Side-chain changes in a nanobody against Surfeit locus protein 2

Target, Surfeit locus protein 2 from Mesangiospermae: MAKKEEEENKGKEGGNLLGPPTFKEIDNGRFKCLETGHELLAHAMDSYAQSKHCRLGLIDAALTQNKPPLNMFKQDPLCRSKLICKLTGVTVNKSEEHIWKHINGKRFLSKLEQKEAEKETPNGMVEEKSEQTPQKNVKA

Starting nanobody, numbered sequentially along the chain: QVQLQESGGGLVQAGGSLRLSCVASGRTFSRDYMVWFRQAPGKERKFVAAIFRRVPQYAESVKGRFTISRDNAKNTVHLQMNSLKPEDTAVYYCHSSNGSPGGSYWGKGTQVTVSS

Computed backbone of the complex, before any changes:
């Protein structure tokens, strides 16, 4: 009868990347989300933890604390709903799902491996390649 | 049920080495973002090293001395700690994070004490 809403929203990969918020009891039966400052009753904690406002608050907290994997991102100064990946320069939607998809993407992983390889062969003194000569080759 | 269990801590003289292990059970952690944190008495928990897929990351204070690795067949992450200093004294915690619901876990920690 009630067709289950086999919903792509449900169980989205990456949607819980940062785990649960931190709740602190402030009064008998009242709690405060430390990441967002939101106050609520115990029965609302589960639904709030999955709310967009809570998840964005967790992202903001992780950015401030430089907590992996958010240590690889910064707030896009031009758009509050976006992050910029420090490693790839790519702009990413500010959500746990998009962060997870990005760090699992070929572009991110390739850059991460390249960065690690550069540290293994530190011959180049300060030859940073500041030359900004074009990129004449990339074709996926 | 999912569990992370650290081992390999102990007392060691400055300049010595220890190898920490974090064994995961209850599910496969091969796709997780695995991180070692440490917490000295009275201090905040701090990032030490992470590994995602095959690529490690290190806090500046441990680069060149610590090596993180993972053995996906054993569902285990290791932290090889060389040239230990008294300031490395802390409880070391293993942490995992992934994209699945309920995908963040902490171990109980293992004590590392470096005597001068």
């Amino acid at each position: 009868m009630a067709k289950k809403e086999e919903e792509e929203n449900k169980g989205k990969e990456g949607g819980n990347l940062l785990g649960p918020p931190t709740f602190k009891e402030i009064d008998n039966g009242r709690f405060k989300c430390l990441e967002t400052g939101h106050e609520l009753l115990a029965h609302a904690m589960d639904s709030y933890a999955q709310s967009k406002h809570c998840r964005l608050g967790l992202i903001d907290a992780a950015l401030t604390q430089n907590k992996p994997p958010l240590n690889m991102f910064k707030q896009d100064p031009l758009c509050r709903s976006k992050l910029i990946c420090k490693l790839t320069g790519v702009t990413v939607n500010k959500s746990e799902e998009h962060i997870w998809k990005h760090i699992n993407g070929k572009r991110f992983l390739s850059k991460l491996e390249q960065k690690e390889a550069e540290k293994e062969t530190p011959n180049g003194m300060v030859e940073e390649k500041s030359e900004q000569t074009p990129q004449k080759n990339v074709k996926a | 049920q999912v569990q992370l269990q650290e081992s390999g801590g102990g007392l060691v003289q400055a300049g010595g080495s220890l190898r920490l292990s974090c064994v995961a059970s209850g599910r496969t952690f091969s796709r997780d973002y695995m991180v070692w944190f440490r917490q000295a008495p009275g201090k905040e928990r701090k990032f030490v090293a992470a590994i995602f897929r095959r690529v490690p990351q290190y806090a500046e204070s441990v680069k060149g001395r610590f090596t993180i690795s993972r053995d996906n067949a054993k569902n285990t992450v290791h932290l090889q700690m060389n040239s230990l200093k008294p300031e490395d004294t802390a409880v070391y915690y293993c942490h995992s994070s992934n994209g699945s619901p309920g995908g963040s876990y902490w171990g109980k920690g293992t004590q590392v004490t470096v005597s001068s």

All structures here were predicted, and the binding outcomes were computed from them rather than measured.

(1) The first variant combined Y33→F in the binder's CDR1 with S100→F in CDR3. Y33 had rested against target P68, P69 and I103, while S100 only grazed target G14 and N16. The result was a predicted loss, and the starting design remained the current lead. The binder shifted: F33 kept the prolines but lost I103, F100 met target N9 and E13, and CDR2 lost contact with target L109 and E113. Either the missing hydroxyl or the added bulk could have been responsible.

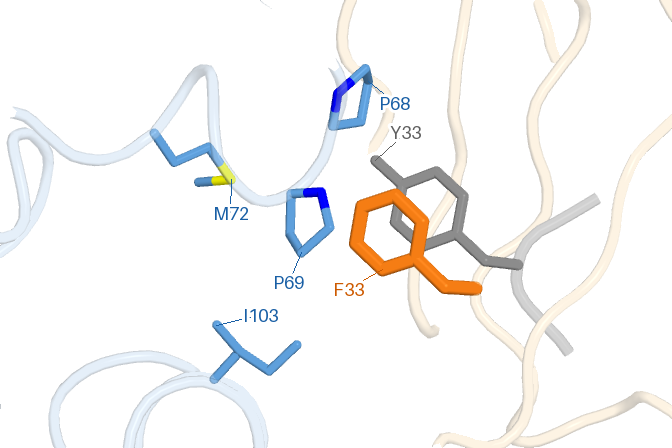
Y33→F beside target P68, P69, M72 and I103, with the old side chain gray, the new one orange and target residues blue. In every panel, a dashed line is a polar contact in that particular model; only those that persist from model to model count as bonds in the text.

(2) S97→L replaced a CDR3 serine that hydrogen-bonded to the backbone of target L17. This variant was predicted to bind better and became the current lead. L97 packed against L17, and binder P101 gained a backbone hydrogen bond to target N16. Binder K63 also no longer lay near the similarly charged target K119. Nonpolar packing probably suited this leucine-bearing target loop better than the serine's bond had.

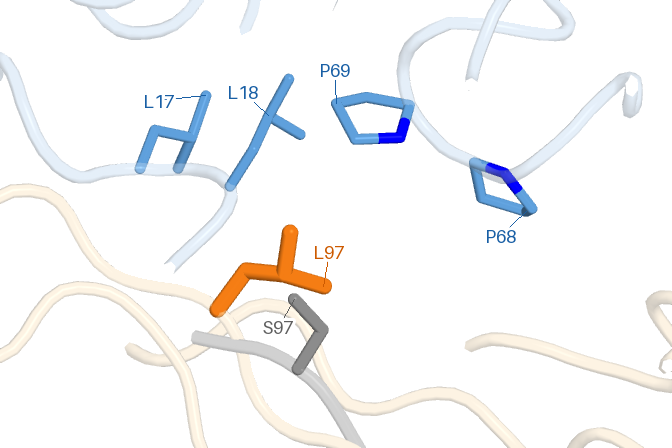
S97→L with target L17, L18, P68 and P69.

(3) Q57→S shortened a CDR2 residue that lightly touched target N71 and M72. A predicted loss followed, and the change was dropped. S57 made no lasting contact, and binder K63 again approached target K119. Serine was probably too short to reach the target here.

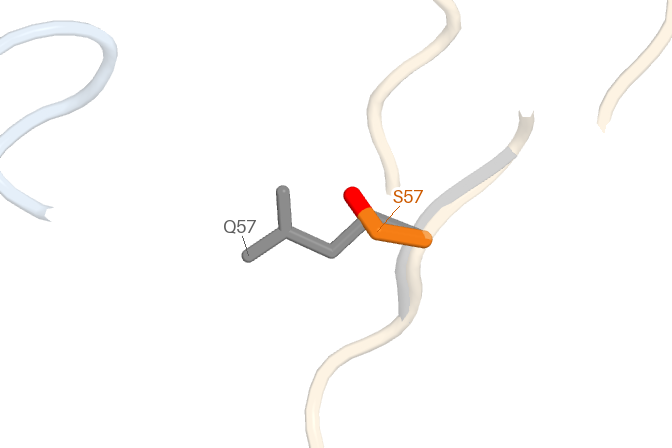
Q57→S, with the old binder overlaid on the new pose and no target residue near enough to draw.

(4) Q57→M gave the same position, next to target N71 and M72, a nonpolar side chain of similar length. The variant was predicted to bind much worse. M57 only brushed N71, the binder moved, and its P101 lost the bond to target N16. Together with the serine result, this suggested that glutamine's reach and polar amide both mattered.

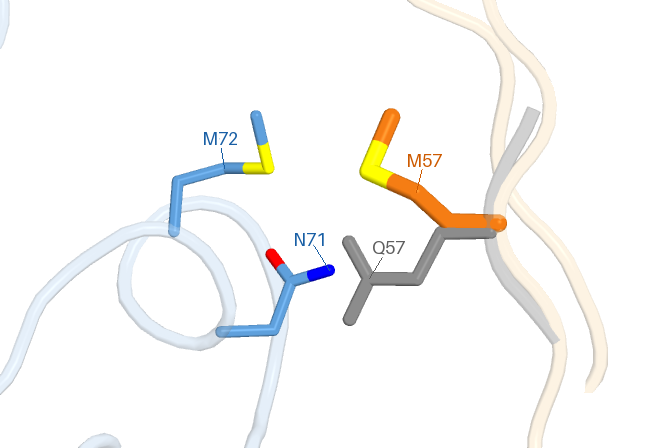
Q57→M near target N71 and M72, with the old binder overlaid on the new pose.

(5) Y33→G removed the CDR1 ring that lay against target P68, P69 and I103. Predicted binding weakened, so tyrosine stayed. G33 had no stable contact, and although binder F52 reached P69, the bond from binder P101 to target N16 disappeared. Aromatic rings stack well on prolines, and glycine probably left this patch poorly covered.

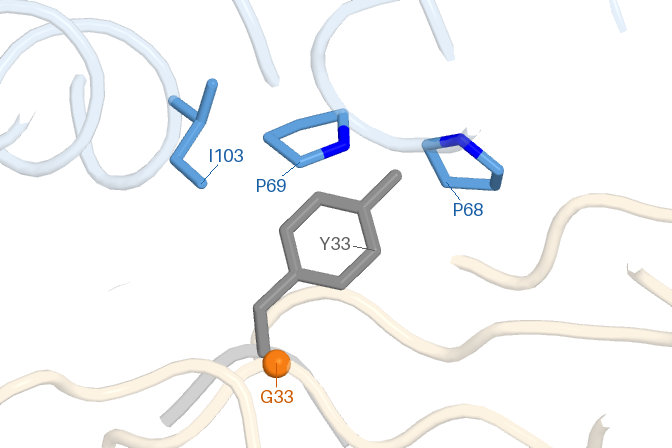
Y33→G with target P68, P69 and I103.

(6) S104→L enlarged a CDR3 residue that skimmed target N16 through G19. It gave a predicted loss and was not kept. L104 packed against target L18 and G19, but binder P101 no longer bonded to target N16. The added bulk may have disturbed the fit between the two loops.

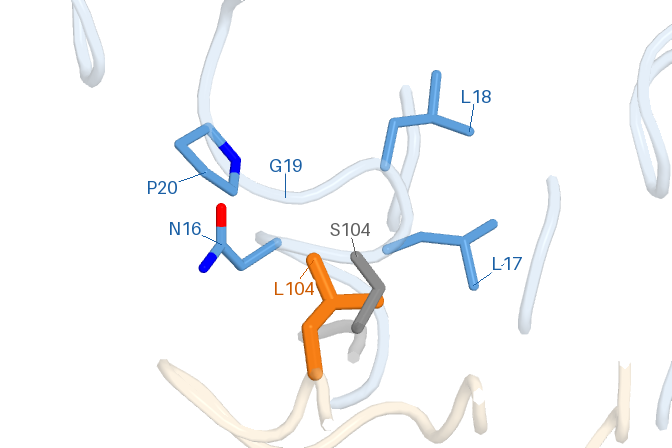
S104→L along target N16, L17, L18, G19 and P20.

(7) G99→S added a side chain where the CDR3 backbone hydrogen-bonded to the backbone of target G14. This variant was predicted to bind worse than the current lead. The bond survived and S99 also touched target E13 and W100, so lost contacts did not explain the result. The loop may have needed glycine's small size or backbone freedom.

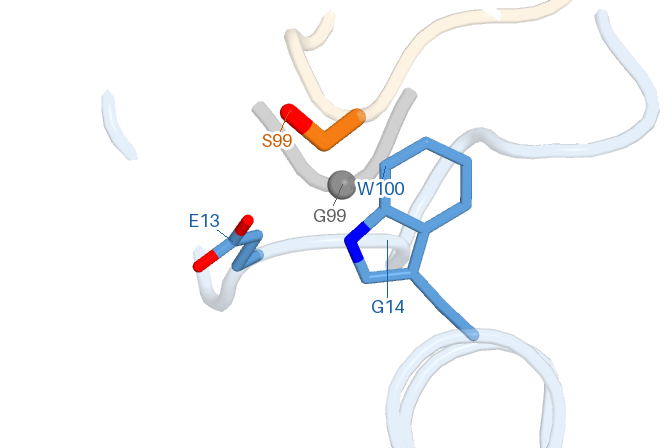
G99→S with target E13, G14 and W100.

(8) P56→H in CDR2 was paired with G99→F in CDR3. P56 had no persistent contact in the current lead, whereas G99 made the backbone bond to target G14. The predicted loss was large, and both changes were discarded. The binder could not be placed on the target with confidence. Crowding at position 99 would fit the serine result, but removing the rigid proline could also have contributed.

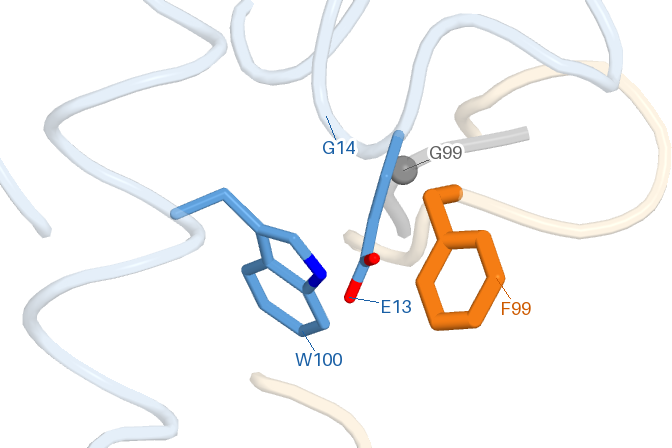
G99→F with target E13, G14 and W100.

(9) T28→H in CDR1 and G102→K in CDR3 replaced residues that had no regular contact with the target. The pair produced a predicted gain, and both entered the current lead. H28 remained off the interface, and K102 only grazed target N16 and G19. These faint contacts did not explain the gain, which could not be assigned to either change.

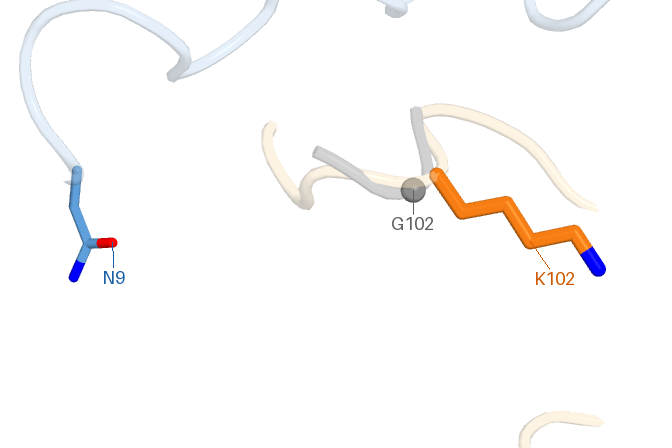
G102→K with target N9.

(10) G103→E and S104→Q altered neighboring CDR3 residues. G103 had lightly touched target N16 and L17, and S104 the stretch from N16 to P20. Predicted binding fell sharply, and the pair was rejected. Q104 hydrogen-bonded to the backbone of N16 and L17, but E103 found no partner. The binder shifted, and its L97 lost the packing it had made with target L18 in the current lead. As with leucine at 104, larger side chains may have displaced the loop, though the two effects were not separated.

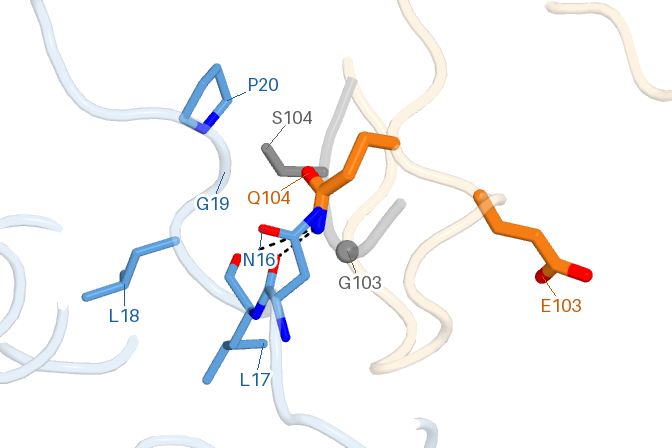
G103→E and S104→Q along target N16, L17, L18, G19 and P20.

(11) Q57→K in CDR2 was combined with G103→T in CDR3. In the current lead, Q57 hydrogen-bonded to target N71 and lay against M72, while G103 brushed target N16 and L17. The variant was predicted to bind far worse and was set aside. No reliable binding arrangement emerged. Replacing the amide with a positive charge, or glycine with a branched residue, could each have upset the fit.

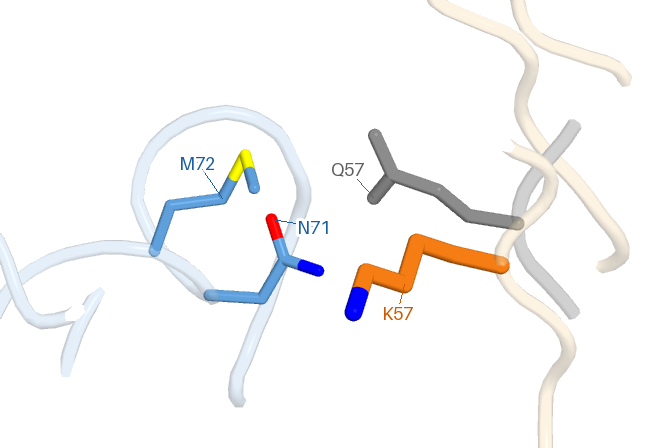
Q57→K with target N71 and M72.

(12) R53→L in CDR2 accompanied G103→F in CDR3. R53 had hydrogen-bonded to target N104 and packed against L109, and G103 had sat lightly on target N16 and L17. A large predicted loss left the current lead unchanged. The binder moved, L53 barely reached L109, and F103 made no sustained contact. CDR3 also lost its packing with target L18 and its bond to N16. The missing polar group and the bulky ring were both plausible causes.

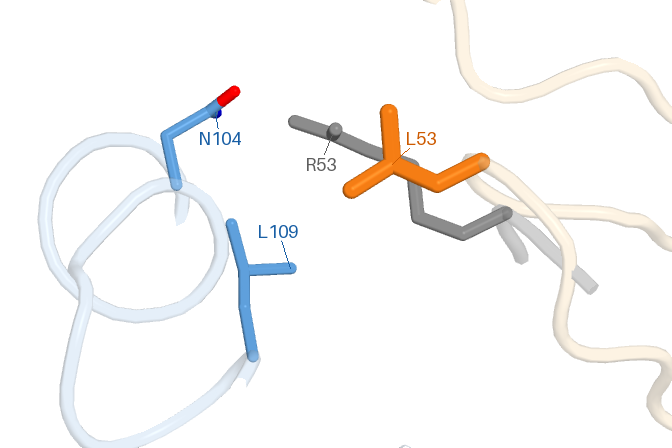
R53→L with target N104 and L109.

(13) S100→G removed a CDR3 side chain that had no consistent target contact in the current lead. The change brought a predicted gain and was carried forward. G100 only grazed target N16, which hardly accounted for the result. Extra flexibility may have helped its neighbors, G99 and P101, settle into their backbone bonds.

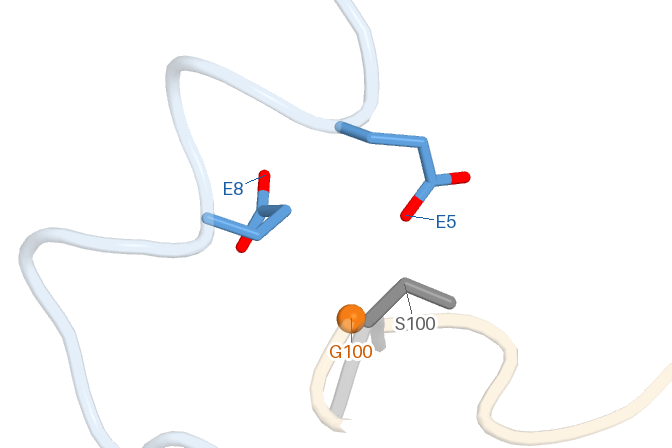
S100→G with target E5 and E8, the old binder overlaid on the new pose.

(14) F52→L exchanged the CDR2 ring that packed against target W100, I103 and L109 for an aliphatic side chain. The variant was predicted to bind worse, and phenylalanine was retained. L52 kept I103 and L109 and reached target F108 and L112, but lost W100. Aromatic contact with that tryptophan was probably worth more than the new packing.

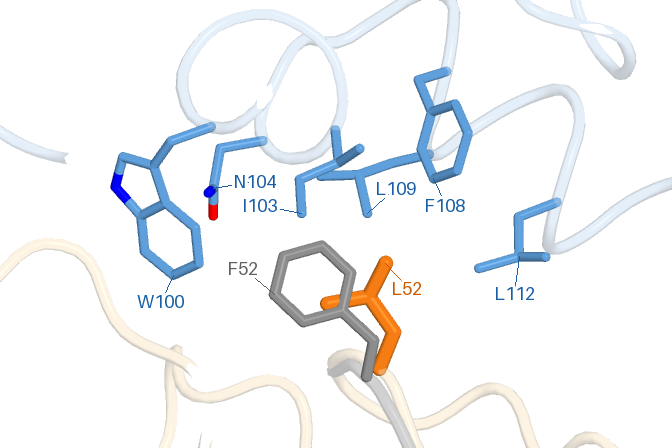
F52→L among target W100, I103, N104, F108, L109 and L112.

(15) R53→L was tried alone, replacing the CDR2 arginine that bonded to target N104 and lay along L109. It caused a large predicted loss and was not adopted. L53 packed against target L109 and L112 but could not hydrogen-bond to N104, so the polar contact appeared to outweigh extra nonpolar packing. This change alone could therefore have accounted for the loss in variant 12.

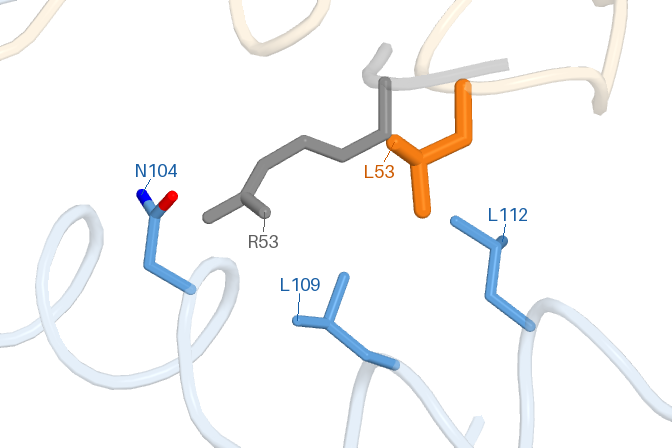
R53→L with target N104, L109 and L112.

(16) Y105→V replaced a tyrosine at the end of CDR3 that had no lasting target contact. The variant was predicted to bind much worse. V105 also stayed off the target, yet the binder shifted. Its N98 met target W100, while its R53 and P101 lost their bonds to target N104 and N16. The tyrosine may have supported the shape of CDR3 from within the nanobody.

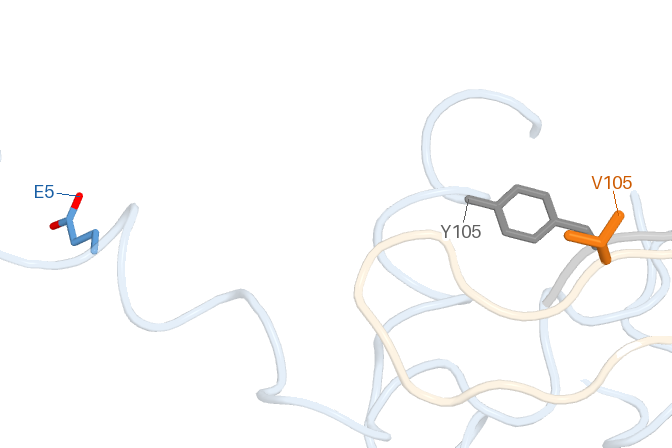
Y105→V with target E5.

The best design was variant 13, which carried T28→H, S97→L, S100→G and G102→K. It was predicted to bind far better than the starting nanobody, with a confidently modelled interface.

Final sequence: QVQLQESGGGLVQAGGSLRLSCVASGRHFSRDYMVWFRQAPGKERKFVAAIFRRVPQYAESVKGRFTISRDNAKNTVHLQMNSLKPEDTAVYYCHSLNGGPKGSYWGKGTQVTVSS

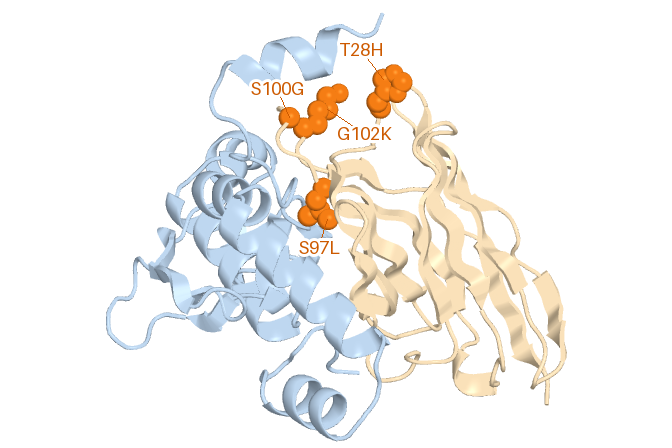
The final complex, with the target pale blue, the binder pale orange and side chains that differ from the start shown as orange spheres.

On the target's helices and the loop around P68, the predictions favored aromatic packing alongside specific polar contacts. Binder Y33 covered target P68, P69 and I103, and binder F52 met target W100, I103 and L109. Arginine was preferred at binder position 53, bonding to target N104, and glutamine at 57, bonding to target N71. Binder F37, F47 and V55 added packing against target K67, P68 and the L112–E116 region, respectively, but were never varied. Neither was binder K63, which ended up near the like charge of target K119.

On the target's G14–L18 loop, the predictions favored leucine at binder position 97 against L17 and L18, and glycines at 99 and 100, with the backbone of binder G99 and P101 bonding to target G14 and N16. They disfavored larger residues at binder positions 99 and 104, and possibly at 103, which was only changed in pairs. They also argued against giving up the rings at 33, 52 and 105 or the polar groups at 53 and 57, even where a replacement made new contacts.